Interviewer: The starting design is a nanobody against YaaI, a UPF0412 protein from Salmonella typhimurium.

Target: NDHKILGVIAMPRNETNDLTLKIPVCRIVKRIQLTADHGDIELSGASVYFKTARSASQSLNVPSSIKEGQTTGWININSDNDNKRCVSKITFSGHTVNSSDMARLKVIGDD

Starting nanobody: EVQLVESGGGVVQPGGSLRLSCAASGFTVGEYLDYWYRQAAGIERELIASIYNPDYKDYVDSVKGRFTISRDNSENTMYLQMNSLRAEDTGLYYCARQNLDVNPRQSSDVYWGQGTLVTVSS

This is the structural model for those sequences.
């Protein structure tokens, strides 16, 4: 299928801001979905950054909770008319719950 | 000191095959997201394939069905099998590695190799 793995973040058990997923160089991405593995994840926010607009970020509408094994619905990068902006990093704020390990937040993109 | 070293590049005719290797050394045991990028003259590096584990491999559309990424953790080596090569596949091929087991609040650093040249011409 056309779904691409953008990266994986190990989520600490303590609430942590701006956990950063760097995308080497950058990547054209229209929307993302998130999967939790090795524990549940609680999210308090997420932002996307574009290569050519370093200071500009865009808030993402992420669910506040992802249970282990769940995949979210699609979360738009807000590029409905022109999806040519190249994503250079995505940040997440949140933490792992219901696990003695760090849950893995898997980020899947679509272009 | 961590190091990635590519090998296996060369000159090949259209339709030919090459197998690239990326040997990793100095990295701690852990979870990694590994990549192959390529760079043609005058353009930026582009992602062509990535691997998290055998069940999660990813390819750009232009190489799907022709290229296969794989990894042998016991040898700390990642491979790119390139079949049905075309002139537009010519470029410098880089491997890259991203450590997923970093401390909280640190961004994951990406380590790069020096590149291996692939030339597809008759």
């Amino acid at each position: 299928n056309d779904h691409k793995i953008l990266g994986v973040i190990a989520m600490p058990r303590n609430e942590t801001n701006d956990l950063t997923l760097k995308i080497p160089v950058c990547r054209i991405v229209k929307r993302i979905q998130l999967t939790a593995d090795h524990g549940d994840i609680e999210l308090s926010g997420a932002s996307v950054y574009f290569k050519t607009a370093r200071s500009a970020s865009q808030s993402l509408n992420v669910p506040s909770s992802i249970k282990e094994g769940q995949t979210t619905g699609w979360i738009n990068i807000n590029s409905d008319n022109d999806n040519k902006r190249c994503v250079s990093k995505i940040t997440f704020s949140g933490h792992t719950v219901n696990s003695s390990d760090m849950a893995r937040l898997k980020v899947i993109g679509d272009d | 000191e961590v190091q990635l070293v590519e090998s296996g590049g060369g000159v090949v005719q259209p339709g030919g095959s090459l197998r690239l290797s990326c040997a990793a050394s100095g990295f701690t045991v852990g979870e990694y997201l590994d990549y192959w990028y390529r760079q043609a003259a005058g353009i930026e590096r582009e992602l062509i394939a990535s691997i998290y584990n055998p069940d999660y491999k990813d390819y750009v559309d232009s190489v799907k069905g022709r290229f296969t990424i794989s990894r042998d953790n016991s040898e700390n080596t990642m491979y790119l099998q390139m079949n049905s090569l075309r002139a537009e596949d010519t470029g410098l091929y880089y491997c890259a590695r991203q450590n997923l087991d970093v401390n909280p609040r640190q961004s994951s650093d990406v380590y790069w190799g020096q590149g291996t040249l692939v030339t597809v011409s008759s």

How does it sit?

Designer: Every structure and binding outcome here is computed, not measured. Numbering is sequential along each chain, without an antibody scheme. The binder's CDR2 lies against target K4, I5, V8 and K106, while CDR3 reaches V8, P12, T16 and K22. Binder Y35, Y37, V110 and W112 gather around target P24. Salt bridges include those from binder E31 and D101 to target R104.

Interviewer: In CDR3, R105 rests against target T16. What does R105G do?

Designer: Predicted affinity is about the same, so the start remains the incumbent, the best design so far. Glycine gives up that packing and only grazes target L19, which suggests the arginine contributes little.

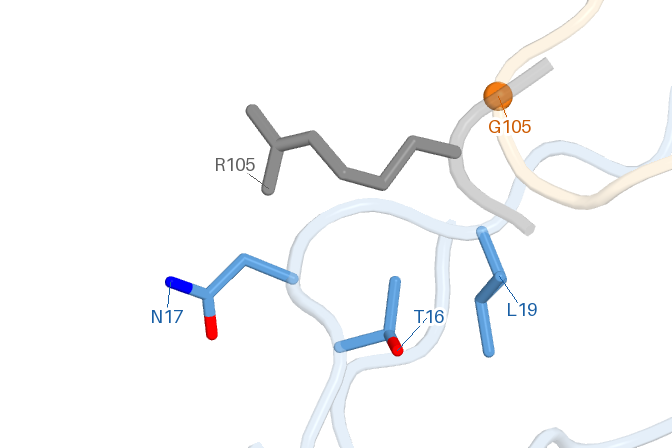
R105G near target T16, N17 and L19, with the old side chain gray, the new orange and the target's residues blue. Each close-up shows one of several predicted models, with close polar atoms joined by dashes; the text follows the consensus of the predictions, so the two can differ.

Interviewer: Nearby, binder S108 lightly touches target T20 and K22. What about S108W?

Designer: Predicted binding is weaker. The tryptophan packs against target V8, I9 and L21, so added contact is no guarantee of improvement. Its bulk may be awkward in this version of the loop, though the contacts don't establish that.

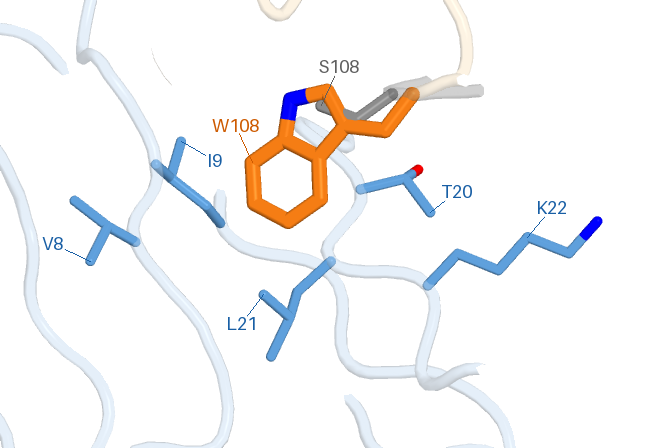
S108W with target V8, I9, T20, L21 and K22.

Interviewer: E31 in CDR1 pairs with target R104. How does the shorter acid in E31D fare?

Designer: Predicted affinity holds roughly level, and the incumbent stays. Aspartate keeps the salt bridge, so either length seems to serve, even though binder Y35 and Y37 lose contact with target P24.

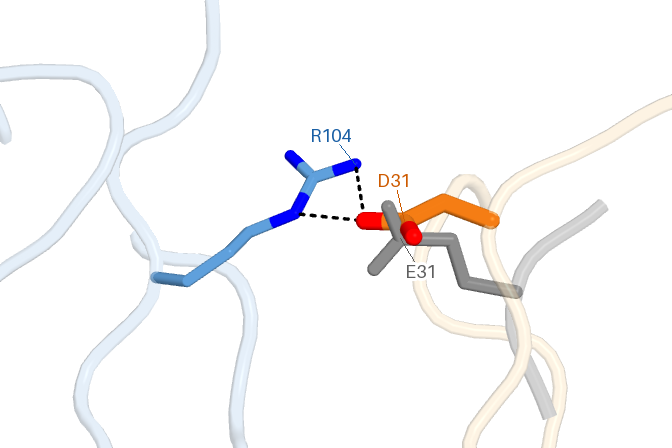
E31D beside target R104.

Interviewer: Y35, also in CDR1, lies against target P24. What happens with Y35V?

Designer: Predicted affinity decreases sharply, and the mutant has no reliable placement on the target. Aromatic rings stack well on proline, and valine probably cannot reach far enough to replace that contact.

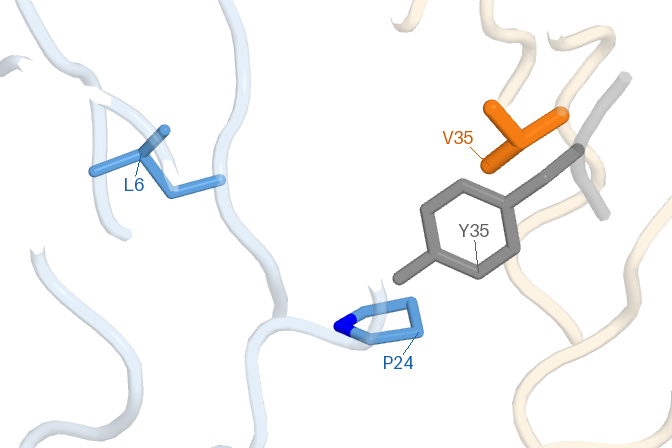
Y35V with target L6 and P24.

Interviewer: Q98 in CDR3 hydrogen-bonds to the backbone of target K22. And Q98W?

Designer: Predicted binding is far weaker, with a pose too uncertain to read. A plausible explanation is that the large, rigid ring cannot reproduce the slender glutamine's hydrogen bond in that space.

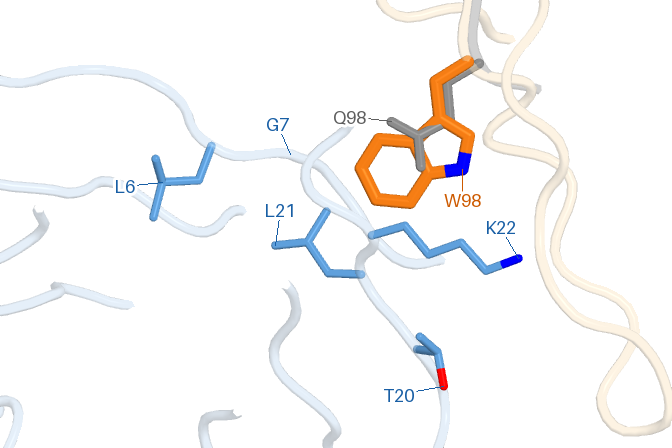
Q98W with target L6, G7, T20, L21 and K22.

Interviewer: In CDR2, Y52 covers target V8. What comes of Y52V?

Designer: Predicted affinity decreases. Valine scarcely reaches V8, and the binder shifts, losing framework contacts with target P24, R27 and K51. The tyrosine may help set the position of the whole nanobody.

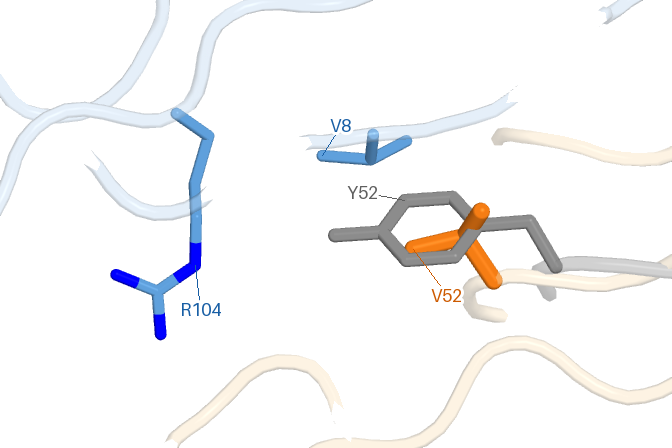
Y52V with target V8 and R104.

Interviewer: Take Y52M+Y56Q+S107M. Besides Y52 on target V8, that involves binder Y56 on target I5 and K106, and binder S107 on target K22.

Designer: This mutant is predicted to bind far more weakly, and no trustworthy pose emerges. Removing two CDR2 rings could strip away important packing, but the three changes cannot be judged separately.

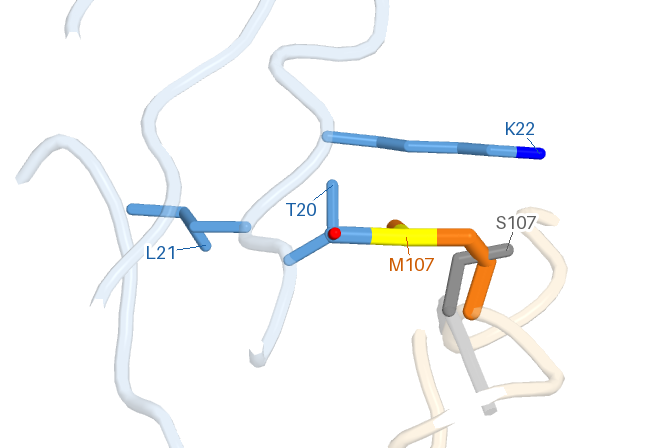
S107M with target T20, L21 and K22.

Interviewer: Return to binder E31 and its salt bridge with target R104. What does E31Q give?

Designer: Weaker predicted binding, without a dependable structure. Glutamine has much the same shape as glutamate but is neutral. Since aspartate is tolerated, the negative charge appears to matter more than length.

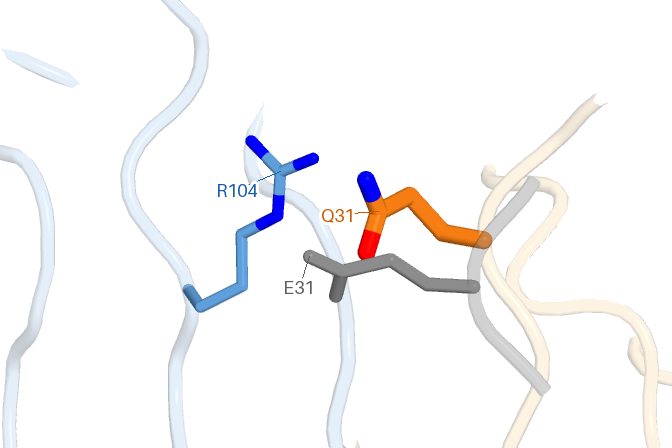
E31Q beside target R104.

Interviewer: Y56F removes the hydroxyl from the CDR2 ring that meets target I5 and K106. What follows?

Designer: Predicted affinity increases greatly, and this mutant becomes the incumbent. Phenylalanine keeps both contacts and adds target H3, V8 and I108. Burying a hydroxyl without a partner is costly, so the plain ring probably settles more easily into this largely nonpolar patch. The gain comes despite losses elsewhere, including binder E44's salt bridge to target K51.

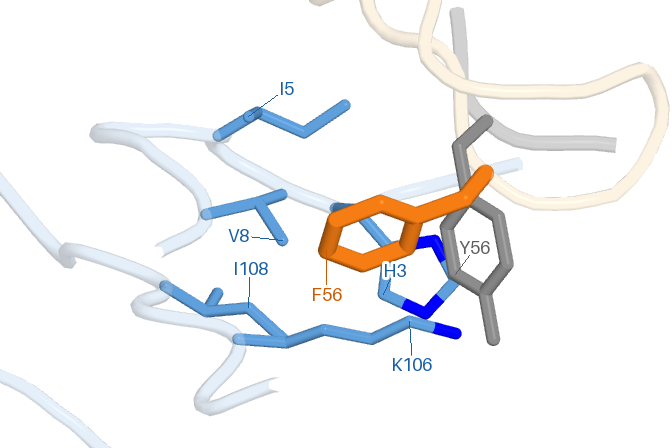
Y56F with target H3, I5, V8, K106 and I108.

Interviewer: With F56 in place, binder G30 has no stable contact, E31 pairs with target R104, and Y52 touches target V8 and K106. How does G30S+E31D+Y52W compare?

Designer: Predicted binding is much weaker. S30 still has no steady partner and D31 keeps the bridge, while W52 spreads onto target D37, H38 and R104. The binder moves, losing Y35's packing on target P24 and Q98's bond to target K22. The larger ring may displace it, but that change is not isolated.

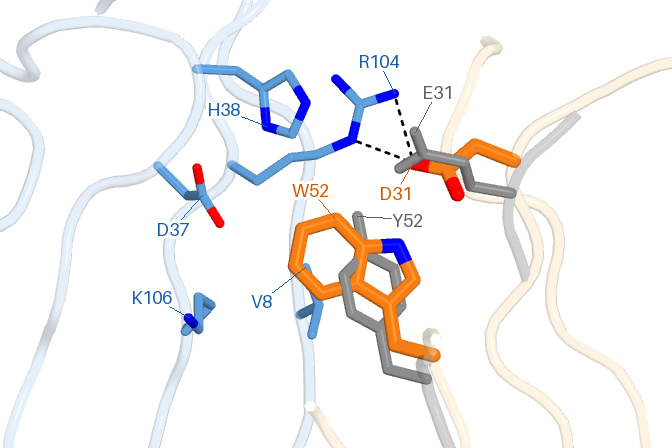
Y52W and E31D with target V8, D37, H38, R104 and K106.

Interviewer: And Y52M alone, replacing that ring on target V8 and K106 with a flexible chain?

Designer: There is a large decrease in predicted affinity. Methionine retains only V8, and the pose shifts again, breaking binder contacts from L33 to target I5 and from Y35 to target P24. Together with the valine and tryptophan mutants, this suggests that position 52 needs tyrosine's particular shape, beyond simple hydrophobicity.

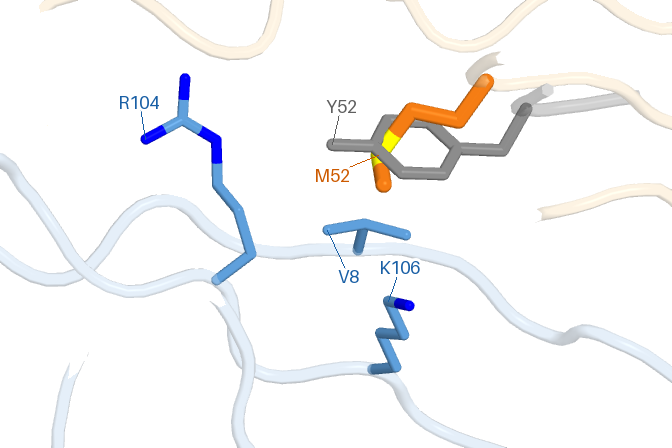
Y52M with target V8, R104 and K106.

Interviewer: Y59 in CDR2 has no consistent target contact in the incumbent. What about Y59K?

Designer: Predicted binding is essentially unchanged, so tyrosine stays. K59 hydrogen-bonds to target K4 through its own backbone, which needs no particular side chain and may explain the indifference.

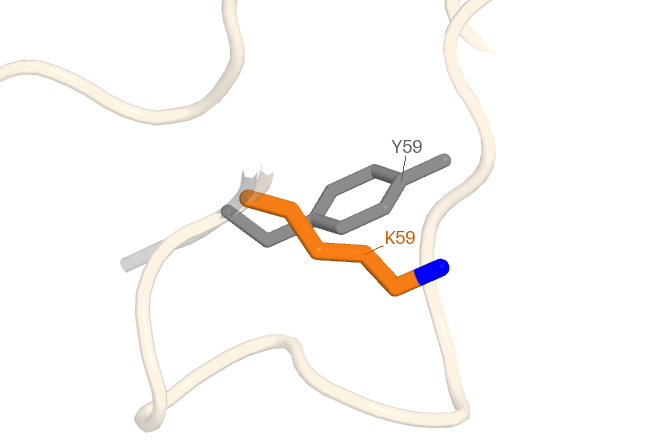
Y59K, with no target residue close enough to draw.

Interviewer: Consider K57Y+V102D+S108W. Binder K57 brushes target H3 and I5, V102 sits on target A10 and P12, and the backbone of S108 bonds to target K22.

Designer: Predicted affinity hardly moves, and none of these is kept. Y57 only skims target I5, D102 loses the valine's packing, and W108 lies against target T20 and K22. Gains and losses may cancel. Because S108W alone weakens predicted binding in the starting design, its effect may depend on its neighbors.

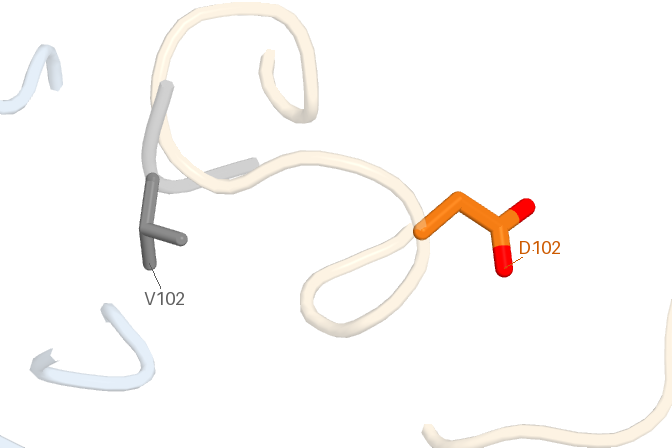
V102D, with the old binder laid onto the new pose and no target residue close enough to draw.

Interviewer: K57I+V102P+S107V changes two of the same residues, along with binder S107, which now just grazes target K22. How does it do?

Designer: Predicted binding is stronger, and all three changes join F56 in the incumbent. P102 keeps target A10 and P12 and adds I9 and L19, V107 meets target T20 and K22, and I57 makes little contact. Binder L100 also gains a backbone-to-backbone hydrogen bond with target A10. Proline may stiffen CDR3 in a shape that suits these strands, though the credit belongs to the combination.

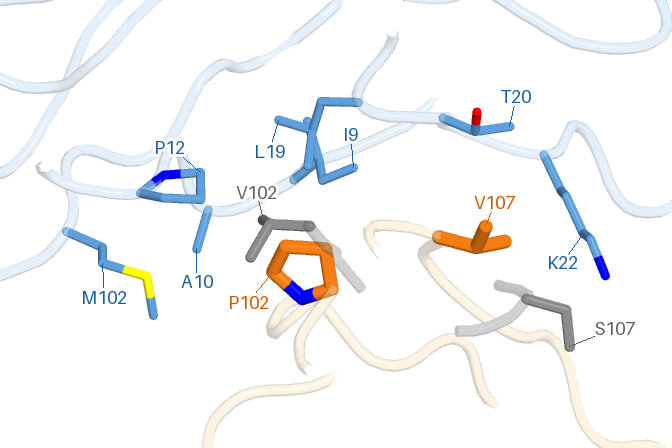
V102P and S107V with target I9, A10, P12, L19, T20, K22 and M102.

Interviewer: What of F56V+L100E+P102W? Binder F56 covers target I5, V8, K106 and I108, L100 touches target V8 and bonds to A10, and P102 has the contacts just described.

Designer: Predicted affinity decreases. V56 is left with a faint touch on target I5. E100 keeps the leucine's contacts and pairs with target R104, but binder E31 loses its own bridge there. W102 trades target I9 for M102. Losing the ring at 56 is a likely cost, and the new salt bridge may merely replace the old, but neither effect is separated out.

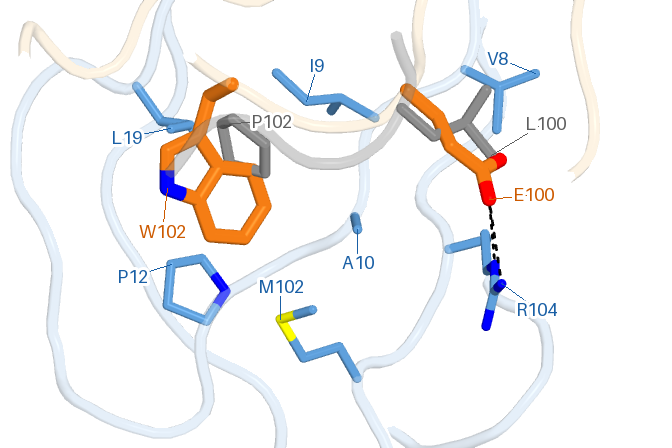
P102W and L100E with target V8, I9, A10, P12, L19, M102 and R104.

Interviewer: Suppose only that leucine on target V8 and A10 changes, as L100V?

Designer: Predicted affinity increases slightly, enough to make this the incumbent. Valine preserves the packing and the backbone bond and adds target I9. Its beta-branched side chain favors an extended backbone, which may suit pairing with a target strand.

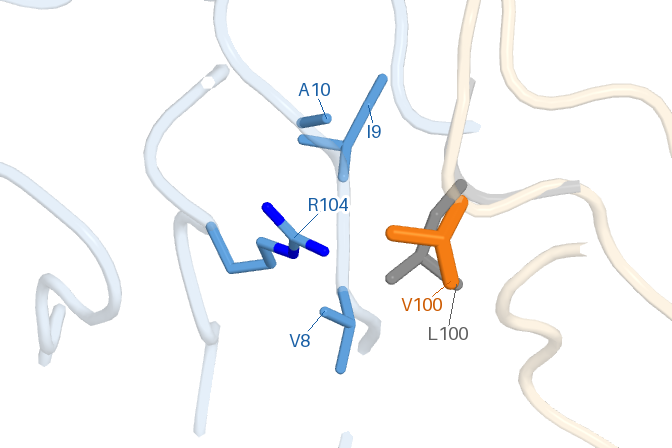
L100V with target V8, I9, A10 and R104.

Interviewer: Its neighbor D101 now has only glancing contact with target A10 and M102. What does D101I do?

Designer: Predicted binding is about as strong as before, so aspartate stays. Isoleucine packs against target M102, while binder P102 loses target I9 and binder D109 loses its bridge to target K22. The exchanges may offset each other.

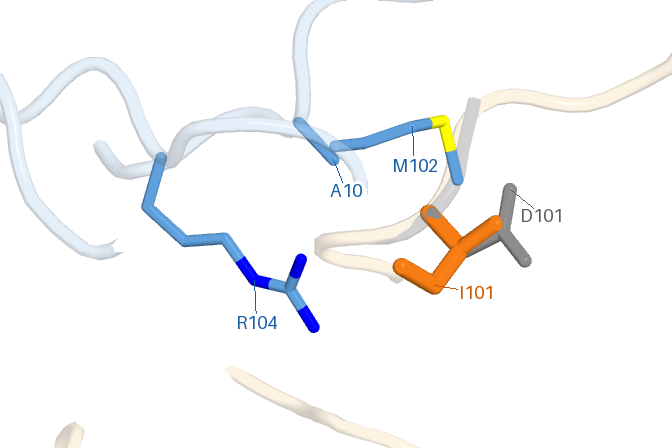
D101I with target A10, M102 and R104.

Interviewer: Which design ranks highest overall?

Designer: The one carrying Y56F+K57I+L100V+V102P+S107V: EVQLVESGGGVVQPGGSLRLSCAASGFTVGEYLDYWYRQAAGIERELIASIYNPDFIDYVDSVKGRFTISRDNSENTMYLQMNSLRAEDTGLYYCARQNVDPNPRQVSDVYWGQGTLVTVSS

Its predicted binding is far stronger than the start's, and its interface is modelled with confidence.

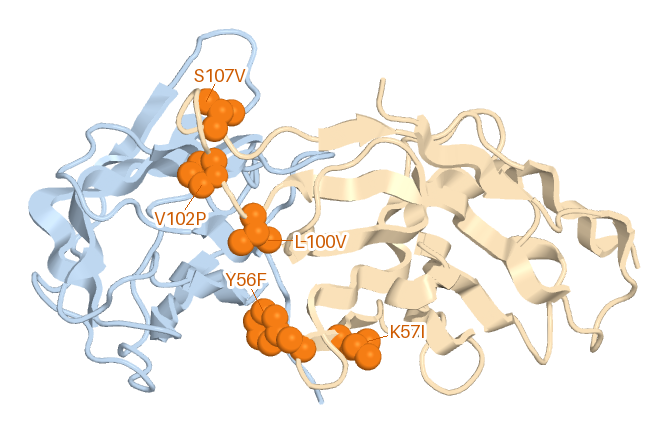
The whole final complex, with the target pale blue, the binder pale orange and side chains that differ from the start as orange spheres.

Interviewer: So what does this target want from a binder?

Designer: The predictions favor two specific rings in CDR2: phenylalanine at 56, on the patch formed by target I5, V8, K106 and I108, and tyrosine at 52, over target V8 and K106. They also favor keeping binder Y35 on target P24, Q98 bonded to the backbone of target K22, and an acid at 31 facing target R104.

In CDR3, they favor compact nonpolar residues along the target's strands: valine at 100 by a small margin, and proline at 102 with valine at 107, supported as a set with I57. The final loop also pairs its backbone with target A10 and T20. Binder positions 59, 101 and 105 tolerate the changes tried.

The predictions argue against replacing the rings at 35, 52 or 56 with nonaromatic side chains, neutralizing 31, or putting tryptophan at 98. Tryptophan at 52, 102 or 108 reaches new target residues, yet no mutant carrying it improves predicted binding, so fit appears to count for more than bulk.